# Reading a nanobody interface on an AsnC family regulator

The starting design was a 122-residue nanobody against an AsnC family transcriptional regulatory protein from Bacteroidota, or possibly one domain of it.

Target: MQIDKLNWAILAELQKDARMAVKDIAKTVGLSSPAVSERIQKLEDLGIIKGYTAKIDIEALGYPLGVYISIKIRYGQTQNFMDFVKTVPEIFECHQLTGRDCMQMKGHVKNPTHLQNLNSRLGAFGELTTSLILSSVISGKVLEGEMPLQV

Starting nanobody: QVQLQESGGGLVQAGGSLRLSCAVSGSILRINGADWYRQAPGKQRELVASLVGNRPPKYADSVKGRFTITRDNAKNTVYLQMNSLKPEDTAVYYCHAELIASSDSVEAYSYWGQGTQVTVSS

The predicted pose of the binder on its target:
């Protein structure tokens, strides 16, 4: 099903504030509250809205060092690593990338000693490259509509 | 049947102004959102301005501060006010609108206008 302009507007408002009341979304997009509720339910049923969550300040909770960690997993260790990484509380995302047996992780740690400990645990499975996040130029950008394609 | 009728194009000197109109004919359907696109010879069609519901309008960077999209619900018409026109604004301008039967509609119907020529001489 093609997403019309009103559904794009509803998606944009929910990405900015998932707790926005249906009546306020309705006012913003120029529809009745029942129509907005039905559109939201349909977007959820189609799996376009996958869920709702809260953003937290992980730095304020004691983990100010954000890191990206790439690992080139040793031959034969991929399933063992995937099982292991699920148990590592410092790692919030882990993705298998195309082209090679390479995983990229995003995590948070307290300090450099904590990072050294994390790297030692992950390094049992392969060769690591660790990068500290110095700043975030874009985070949580809202998808406002169809992305323009360049010919 | 249902048609979008664009008007207001023409020839204008650089620095001048034009106001394009896009009106619905042949139907009681209401405009809920509308875009203006333009296409210069040999180039791809590009989005110029967009308006949906009561949200703030959006504009391409190349026209911000010079163009204004508005809607008149009583006339079921969308406008593009183009000020400080430049030769680079020369193009065929197209209206693309999504129409609904009422504020209770879940479905929308999409239509394109046939385009109106804007020529800005230096």
């Amino acid at each position: 099903m093609q997403i019309d302009k009103l559904n794009w507007a509803i998606l944009a408002e929910l990405q900015k504030d998932a707790r926005m009341a249906v009546k306020d979304i309705a006012k913003t997009v120029g529809l009745s509250s029942p129509a907005v509720s039905e559109r939201i339910q349909k977007l959820e049923d189609l799996g376009i809205i996958k869920g709702y969550t809260a953003k937290i300040d992980i730095e304020a909770l004691g983990y100010p060092l954000g890191v990206y960690i790439s690992i080139k997993i040793r031959y034969g260790q991929t399933q063992n690593f995937m099982d292991f990484v699920k148990t590592v509380p410092e790692i919030f995302e882990c993705h298998q990338l195309t082209g090679r047996d390479c995983m990229q992780m995003k995590g948070h740690v307290k300090n450099p000693t904590h990072l050294q400990n994390l790297n030692s645990r992950l390094g049992a499975f392969g060769e690591l490259t660790t990068s500290l996040i110095l700043s975030s130029v874009i985070s949580g950008k809202v998808l406002e509509g169809e992305m323009p394609l360049q010919v | 049947q249902v048609q979008l009728q664009e008007s207001g194009g023409g020839l204008v000197q650089a620095g001048g102004s034009l106001r394009l109109s896009c009106a619905v004919s042949g139907s009681i359907l209401r405009i809920n959102g509308a875009d203006w696109y333009r296409q210069a010879p040999g180039k791809q069609r590009e989005l110029v301005a967009s308006l949906v519901g009561n949200r703030p309008p959006k504009y391409a960077d190349s026209v911000k501060g010079r163009f204004t999209i508005t809607r008149d619900n009583a006339k079921n018409t969308v406008y593009l006010q183009m000020n400080s026109l430049k030769p680079e604004d020369t193009a065929v301008y197209y209206c693309h609108a999504e129409l609904i039967a009422s504020s209770d509609s879940v479905e929308a119907y999409s239509y394109w206008g046939q385009g109106t020529q804007v020529t800005v001489s230096s």

All structures and binding outcomes here were computed, not measured. Residues are numbered sequentially along each chain, without an antibody numbering scheme.

The nanobody sat mainly against helices and loops near the target's N-terminus. Its Asp35, Val52 and Glu98 surrounded target Lys5. In CDR2, Asn54 and Arg55 hydrogen-bonded to target Thr28, and Arg55 also formed salt bridges with target Glu13 and Glu144. CDR3 ran along target Leu31, Ser32, Glu38 and Arg39.

## D35K + D104S

With D35K + D104S, the nanobody was predicted to bind far less avidly than the starting design. Its Asp35 had formed a salt bridge with target Lys5, and Asp104 a hydrogen bond with target Ser32. The mutant could not be placed reliably. Lysine facing lysine could be repulsive, but the substitutions were not separated.

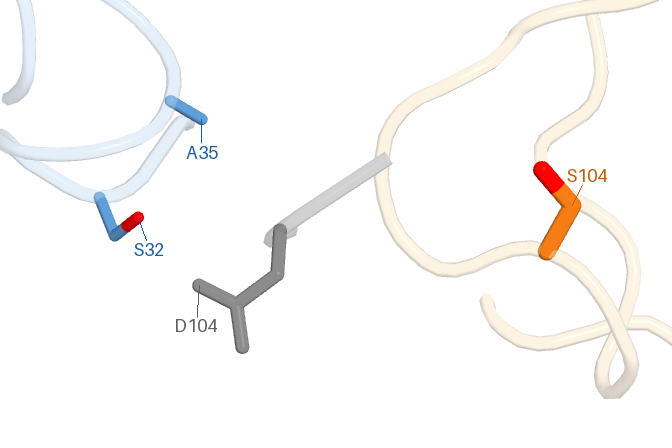
D104S near target Ser32 and Ala35, overlaid on the earlier pose, with the old side chain gray, the new one orange and target residues blue. Here and below, any dashes link polar atoms that lie close in one sampled model; the text follows the consensus of the predictions, so the two can differ.

## D35Y

For D35Y, computed binding was much weaker than for the starting design, and no dependable pose emerged. Tyrosine removed the negative charge facing target Lys5 and added a bulky ring. Either could have been responsible.

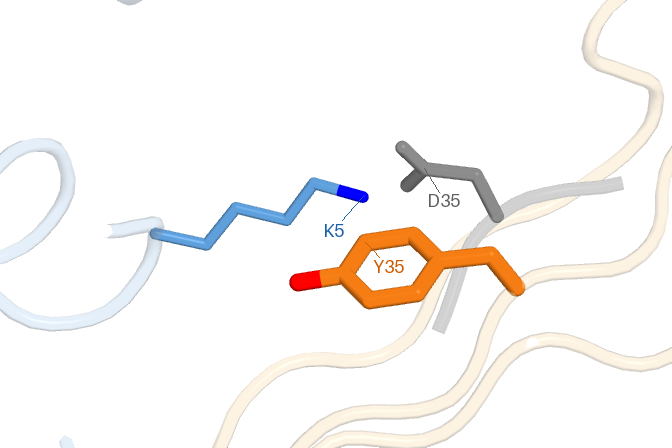
D35Y beside target Lys5.

## H96N + A108I

Next to the starting design, H96N + A108I was predicted to bind far worse. Binder His96 had only grazed target Lys5, and Ala108 target Asp4. Such light contacts did not explain the drop, and the mutant's position was too uncertain to help.

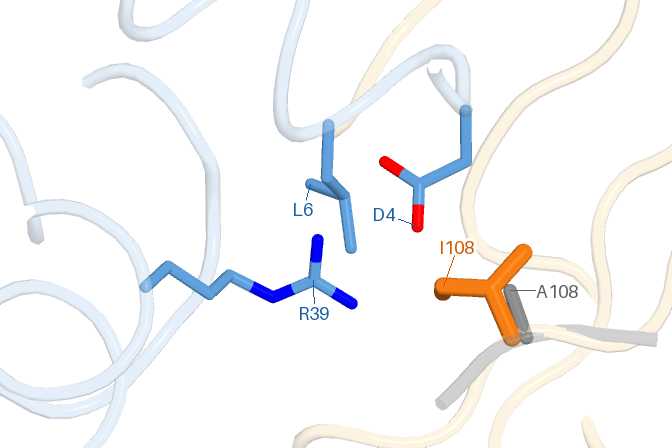
A108I with target Asp4, Leu6 and Arg39.

## V106L

V106L strengthened the predicted association relative to the starting design. Like valine, leucine lay against target Glu38 and made a backbone hydrogen bond to Arg39, but it also reached Ala35. The longer nonpolar side chain may have covered this helix surface better. Elsewhere, binder Asn32 gained a hydrogen bond to the backbone of target Val29. This mutant became the best design so far.

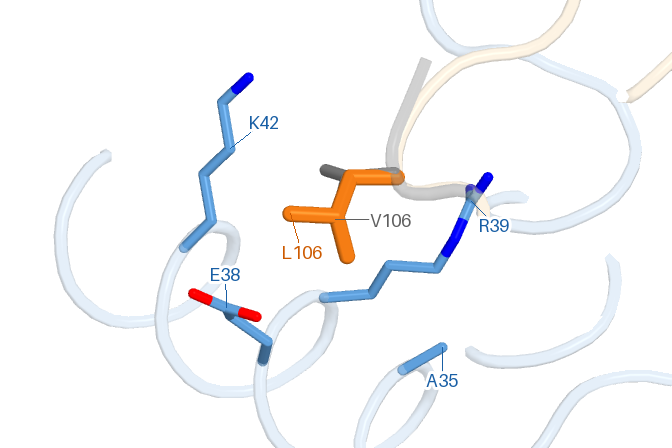
V106L with target Ala35, Glu38, Arg39 and Lys42.

## N54D

With N54D, the complex was expected to form far less readily than with the best design so far. Binder Asn54 had hydrogen-bonded to the backbones of target Lys27 and Thr28, while the mutant had no trustworthy pose. Aspartate lacks asparagine's side-chain donor, so it probably suited the backbone carbonyl of Lys27 poorly.

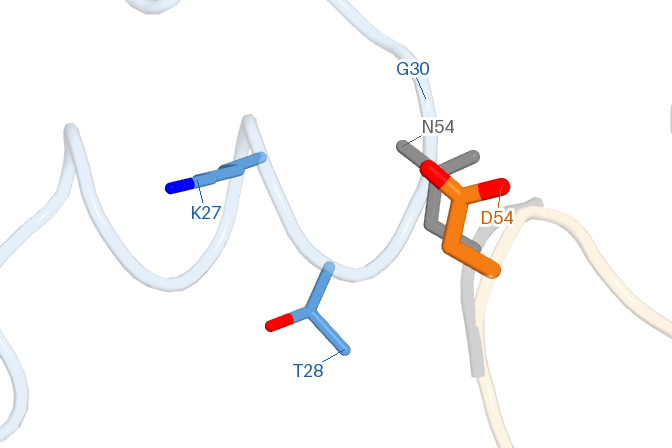
N54D with target Lys27, Thr28 and Gly30.

## N32F

With N32F, the nanobody was predicted to hold the target far less tightly. Binder Asn32 had rested against target Leu6 and bonded to the Val29 backbone. No convincing pose was found for phenylalanine, whose ring may have been too large for this spot.

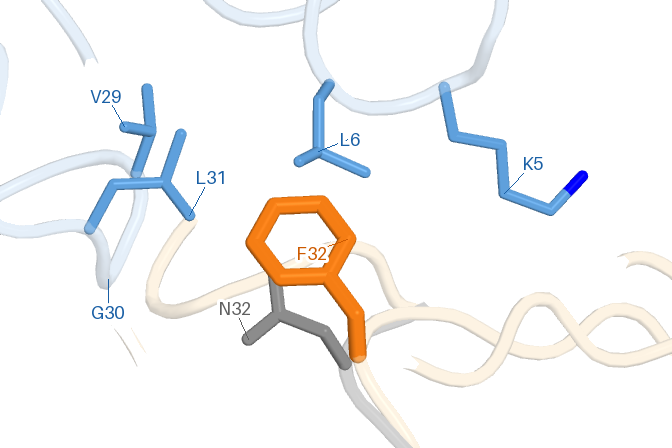
N32F with target Lys5, Leu6, Val29, Gly30 and Leu31.

## S105Y

The S105Y mutant's modelled binding was much weaker than that of the best design so far. Binder Ser105 had hydrogen-bonded to target Arg39 through its backbone. Tyrosine could make that bond in principle, so crowding seemed a likelier cause, though the mutant's placement was unresolved.

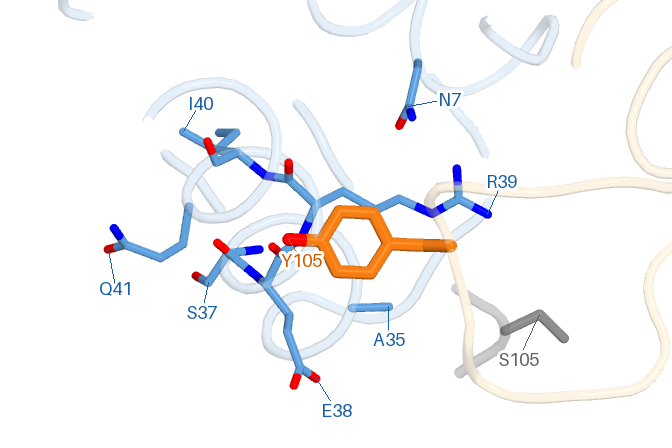
S105Y overlaid on the earlier pose, with target Asn7, Ala35 and Ser37 through Gln41.

## L106F

Next to the best design so far, L106F was predicted to bind far worse. Binder Leu106 had nestled against target Ala35 and Glu38, but phenylalanine gave no reliable complex. This surface apparently accommodated branched aliphatic side chains better than a broad, rigid ring.

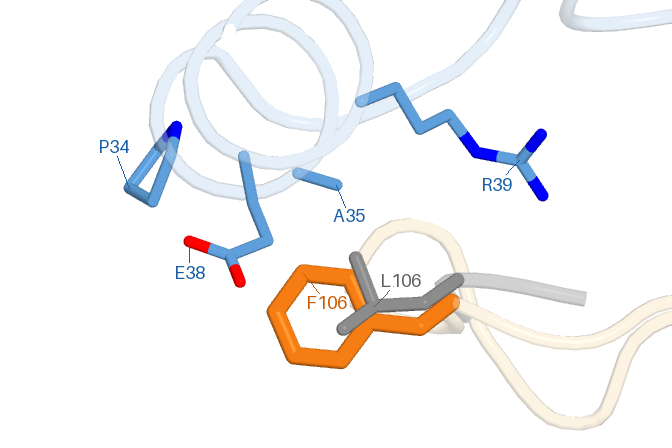
L106F with target Pro34, Ala35, Glu38 and Arg39.

## S105A

S105A left the predicted association about unchanged. Alanine kept the backbone hydrogen bond to target Arg39, although binder Asn32 lost contact with target Leu6. The serine hydroxyl therefore seemed dispensable. The substitution was not carried forward, leaving V106L as the best design so far.

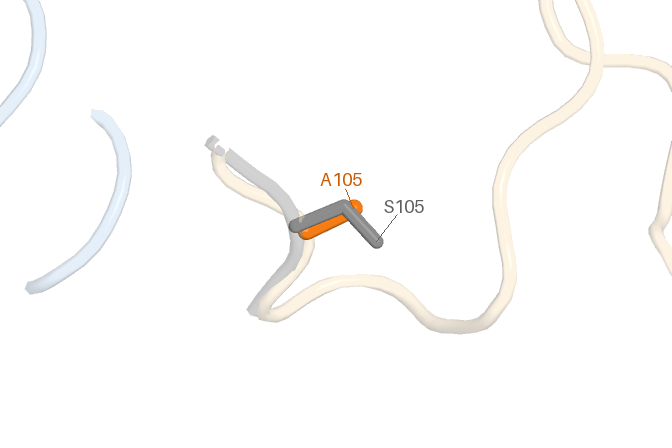
S105A, with no target residue close enough to be drawn.

## G33Q + D104L

With G33Q + D104L, the complex was expected to form much less readily, and its arrangement was uncertain. Binder Gly33 had just brushed target Lys5, and Asp104 had hydrogen-bonded to target Ser32. Glutamine added bulk where there had been no side chain, while leucine could not reproduce aspartate's bond. Either might have mattered.

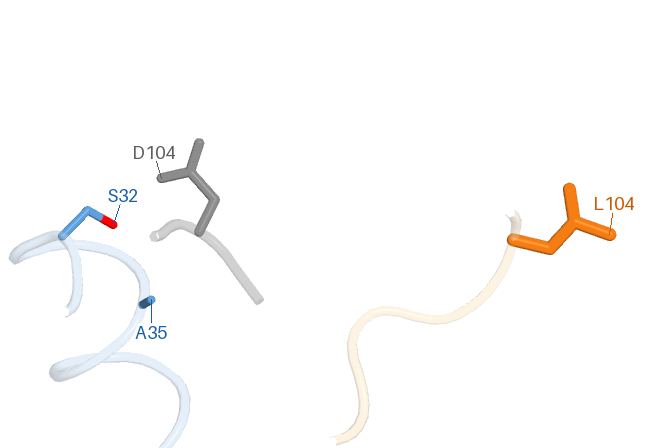
D104L overlaid on the earlier pose, near target Ser32 and Ala35.

## E98D + S103E

With E98D + S103E, the nanobody was predicted to bind more avidly. Asp98 kept glutamate's contact and backbone-directed hydrogen bond with target Lys5. It no longer pressed against target Asp4, though their like charges remained close. Glu103 kept serine's contact with target Leu31 and the backbone pairing with Ser32, but lost a further hydrogen bond to Ser32.

Binder His96 gained a hydrogen bond to target Lys5, and binder Asn32 now bonded to the Gly30 backbone. The loops may have settled more favorably, but neither substitution could be credited alone. Both joined V106L in the best design so far.

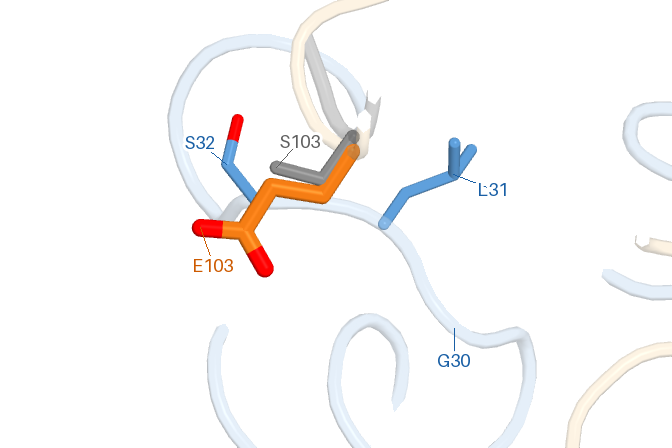
S103E with target Gly30, Leu31 and Ser32.

## E103A + L106V

For E103A + L106V, computed binding was weaker than for the best design so far. Both positions kept their contacts, with valine even reaching target Ala35 this time, so that contact alone could not explain leucine's earlier advantage. Binder Asp98 gained a salt bridge with target Lys5. However, binder Ser105 lost its bond to target Arg39 and Ala108 let go of target Asp4, suggesting a shift in CDR3.

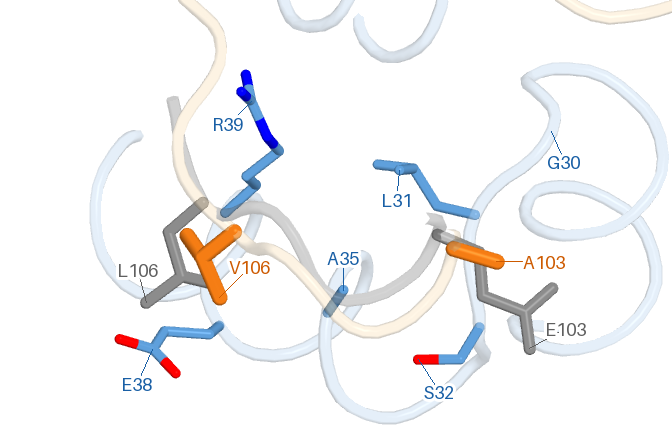
E103A + L106V with target Gly30, Leu31, Ser32, Ala35, Glu38 and Arg39.

## N32A

Next to the best design so far, N32A was predicted to bind better. Alanine stayed against target Leu6 while giving up asparagine's hydrogen bond to the Gly30 backbone. Together with the phenylalanine result, this suggested that a small nonpolar group fitted here and the bond was worth little. N32A was carried forward.

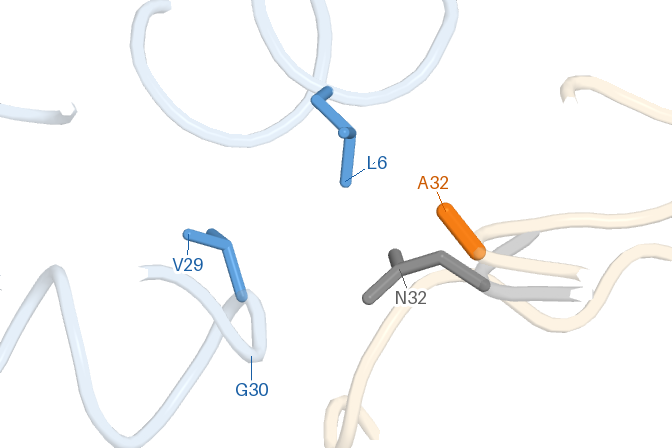
N32A with target Leu6, Val29 and Gly30.

## D35N

Relative to the best design so far, D35N greatly weakened the predicted association and left no credible pose. Asparagine is about the size of aspartate but cannot form its salt bridge with target Lys5. That pointed to charge as the feature needed at binder position 35, consistent with the lysine and tyrosine mutants.

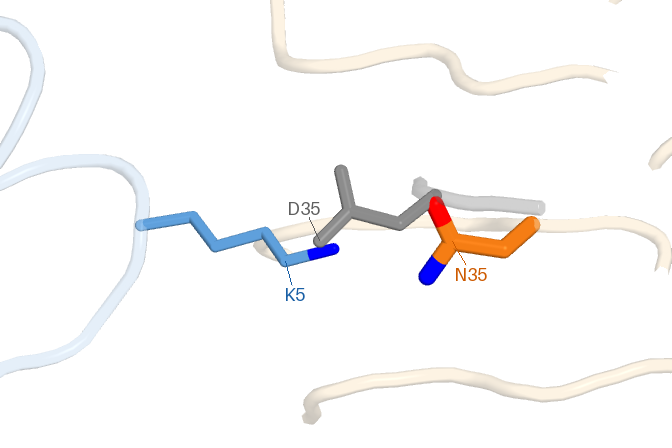
D35N beside target Lys5.

## H96W + D98Y

With H96W + D98Y, the complex was expected to form less readily. Tryptophan only skimmed target Lys5, where histidine had made a hydrogen bond. Tyrosine lay against target Lys5 and Leu6 and removed the charge clash with Asp4, but lost the bond to the Lys5 backbone. The added nonpolar contact apparently did not repay the lost polar ones.

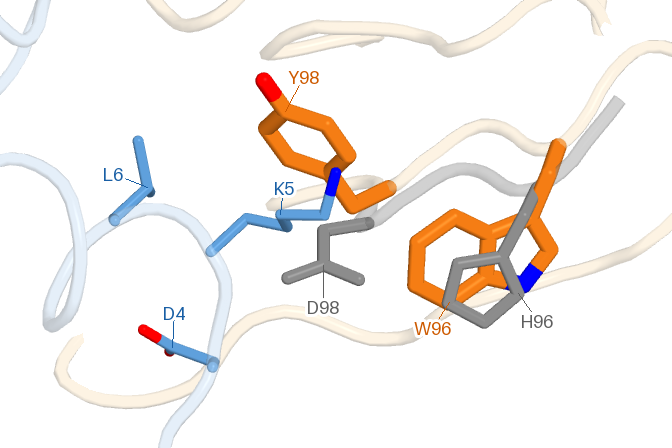
H96W + D98Y with target Asp4, Lys5 and Leu6.

## D98S + S105T

With D98S + S105T, the nanobody was predicted to bind less avidly than the best design so far. Thr105 kept the backbone bond to target Arg39. Ser98 still touched target Lys5 but no longer bonded to its backbone, and His96 lost its bond to that lysine as binder Ser50 gained one. The altered network around Lys5 was a plausible cause, though threonine could have contributed.

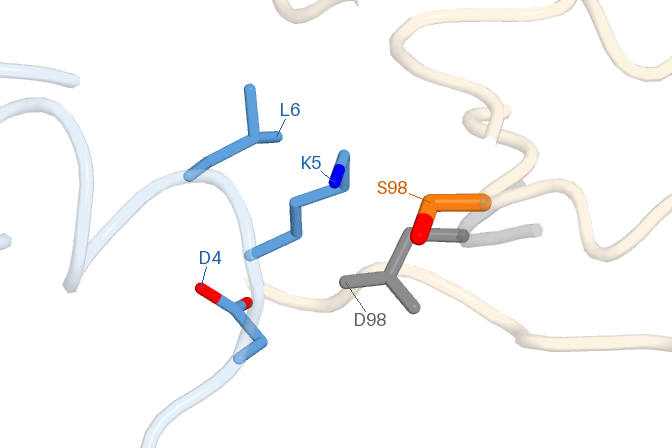
D98S with target Asp4, Lys5 and Leu6.

## The final design

The best design overall carried N32A + E98D + S103E + V106L. It was predicted to bind far better than the start, with moderate confidence in the modelled interface.

Final nanobody: QVQLQESGGGLVQAGGSLRLSCAVSGSILRIAGADWYRQAPGKQRELVASLVGNRPPKYADSVKGRFTITRDNAKNTVYLQMNSLKPEDTAVYYCHADLIASEDSLEAYSYWGQGTQVTVSS

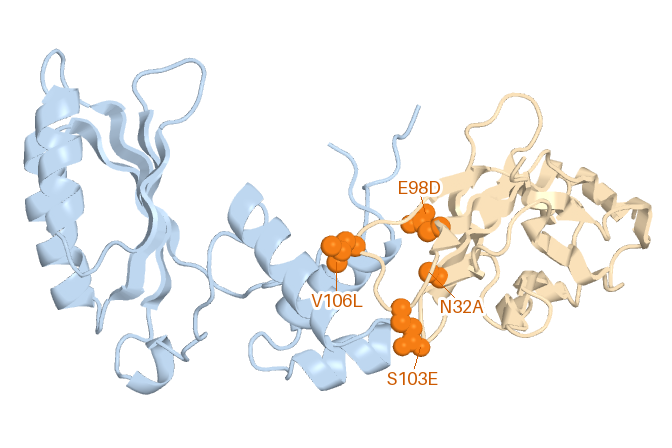
The final complex, with the target pale blue, the binder pale orange and side chains that differ from the start as orange spheres.

## What this target wants from a binder

The predictions favored a polar, acidic setting for target Lys5, above all a salt bridge from binder Asp35. His96 and Asp98 added hydrogen bonds there, although they were only changed in pairs of substitutions. Binder Asn54 was preferred to aspartate against the backbone of target Lys27. Neighboring Arg55 supplied salt bridges but was never varied.

Elsewhere, the models favored modest side chains: alanine at binder position 32 against target Leu6, serine or alanine at 105 near target Arg39, and leucine at 106 against target Ala35 and Glu38. Binder Glu103 and Asp104 held target Ser32, though their individual contributions remained unresolved.

The predictions argued against removing the negative charge at binder position 35, adding one at 54, or placing aromatic rings at 32, 105 or 106.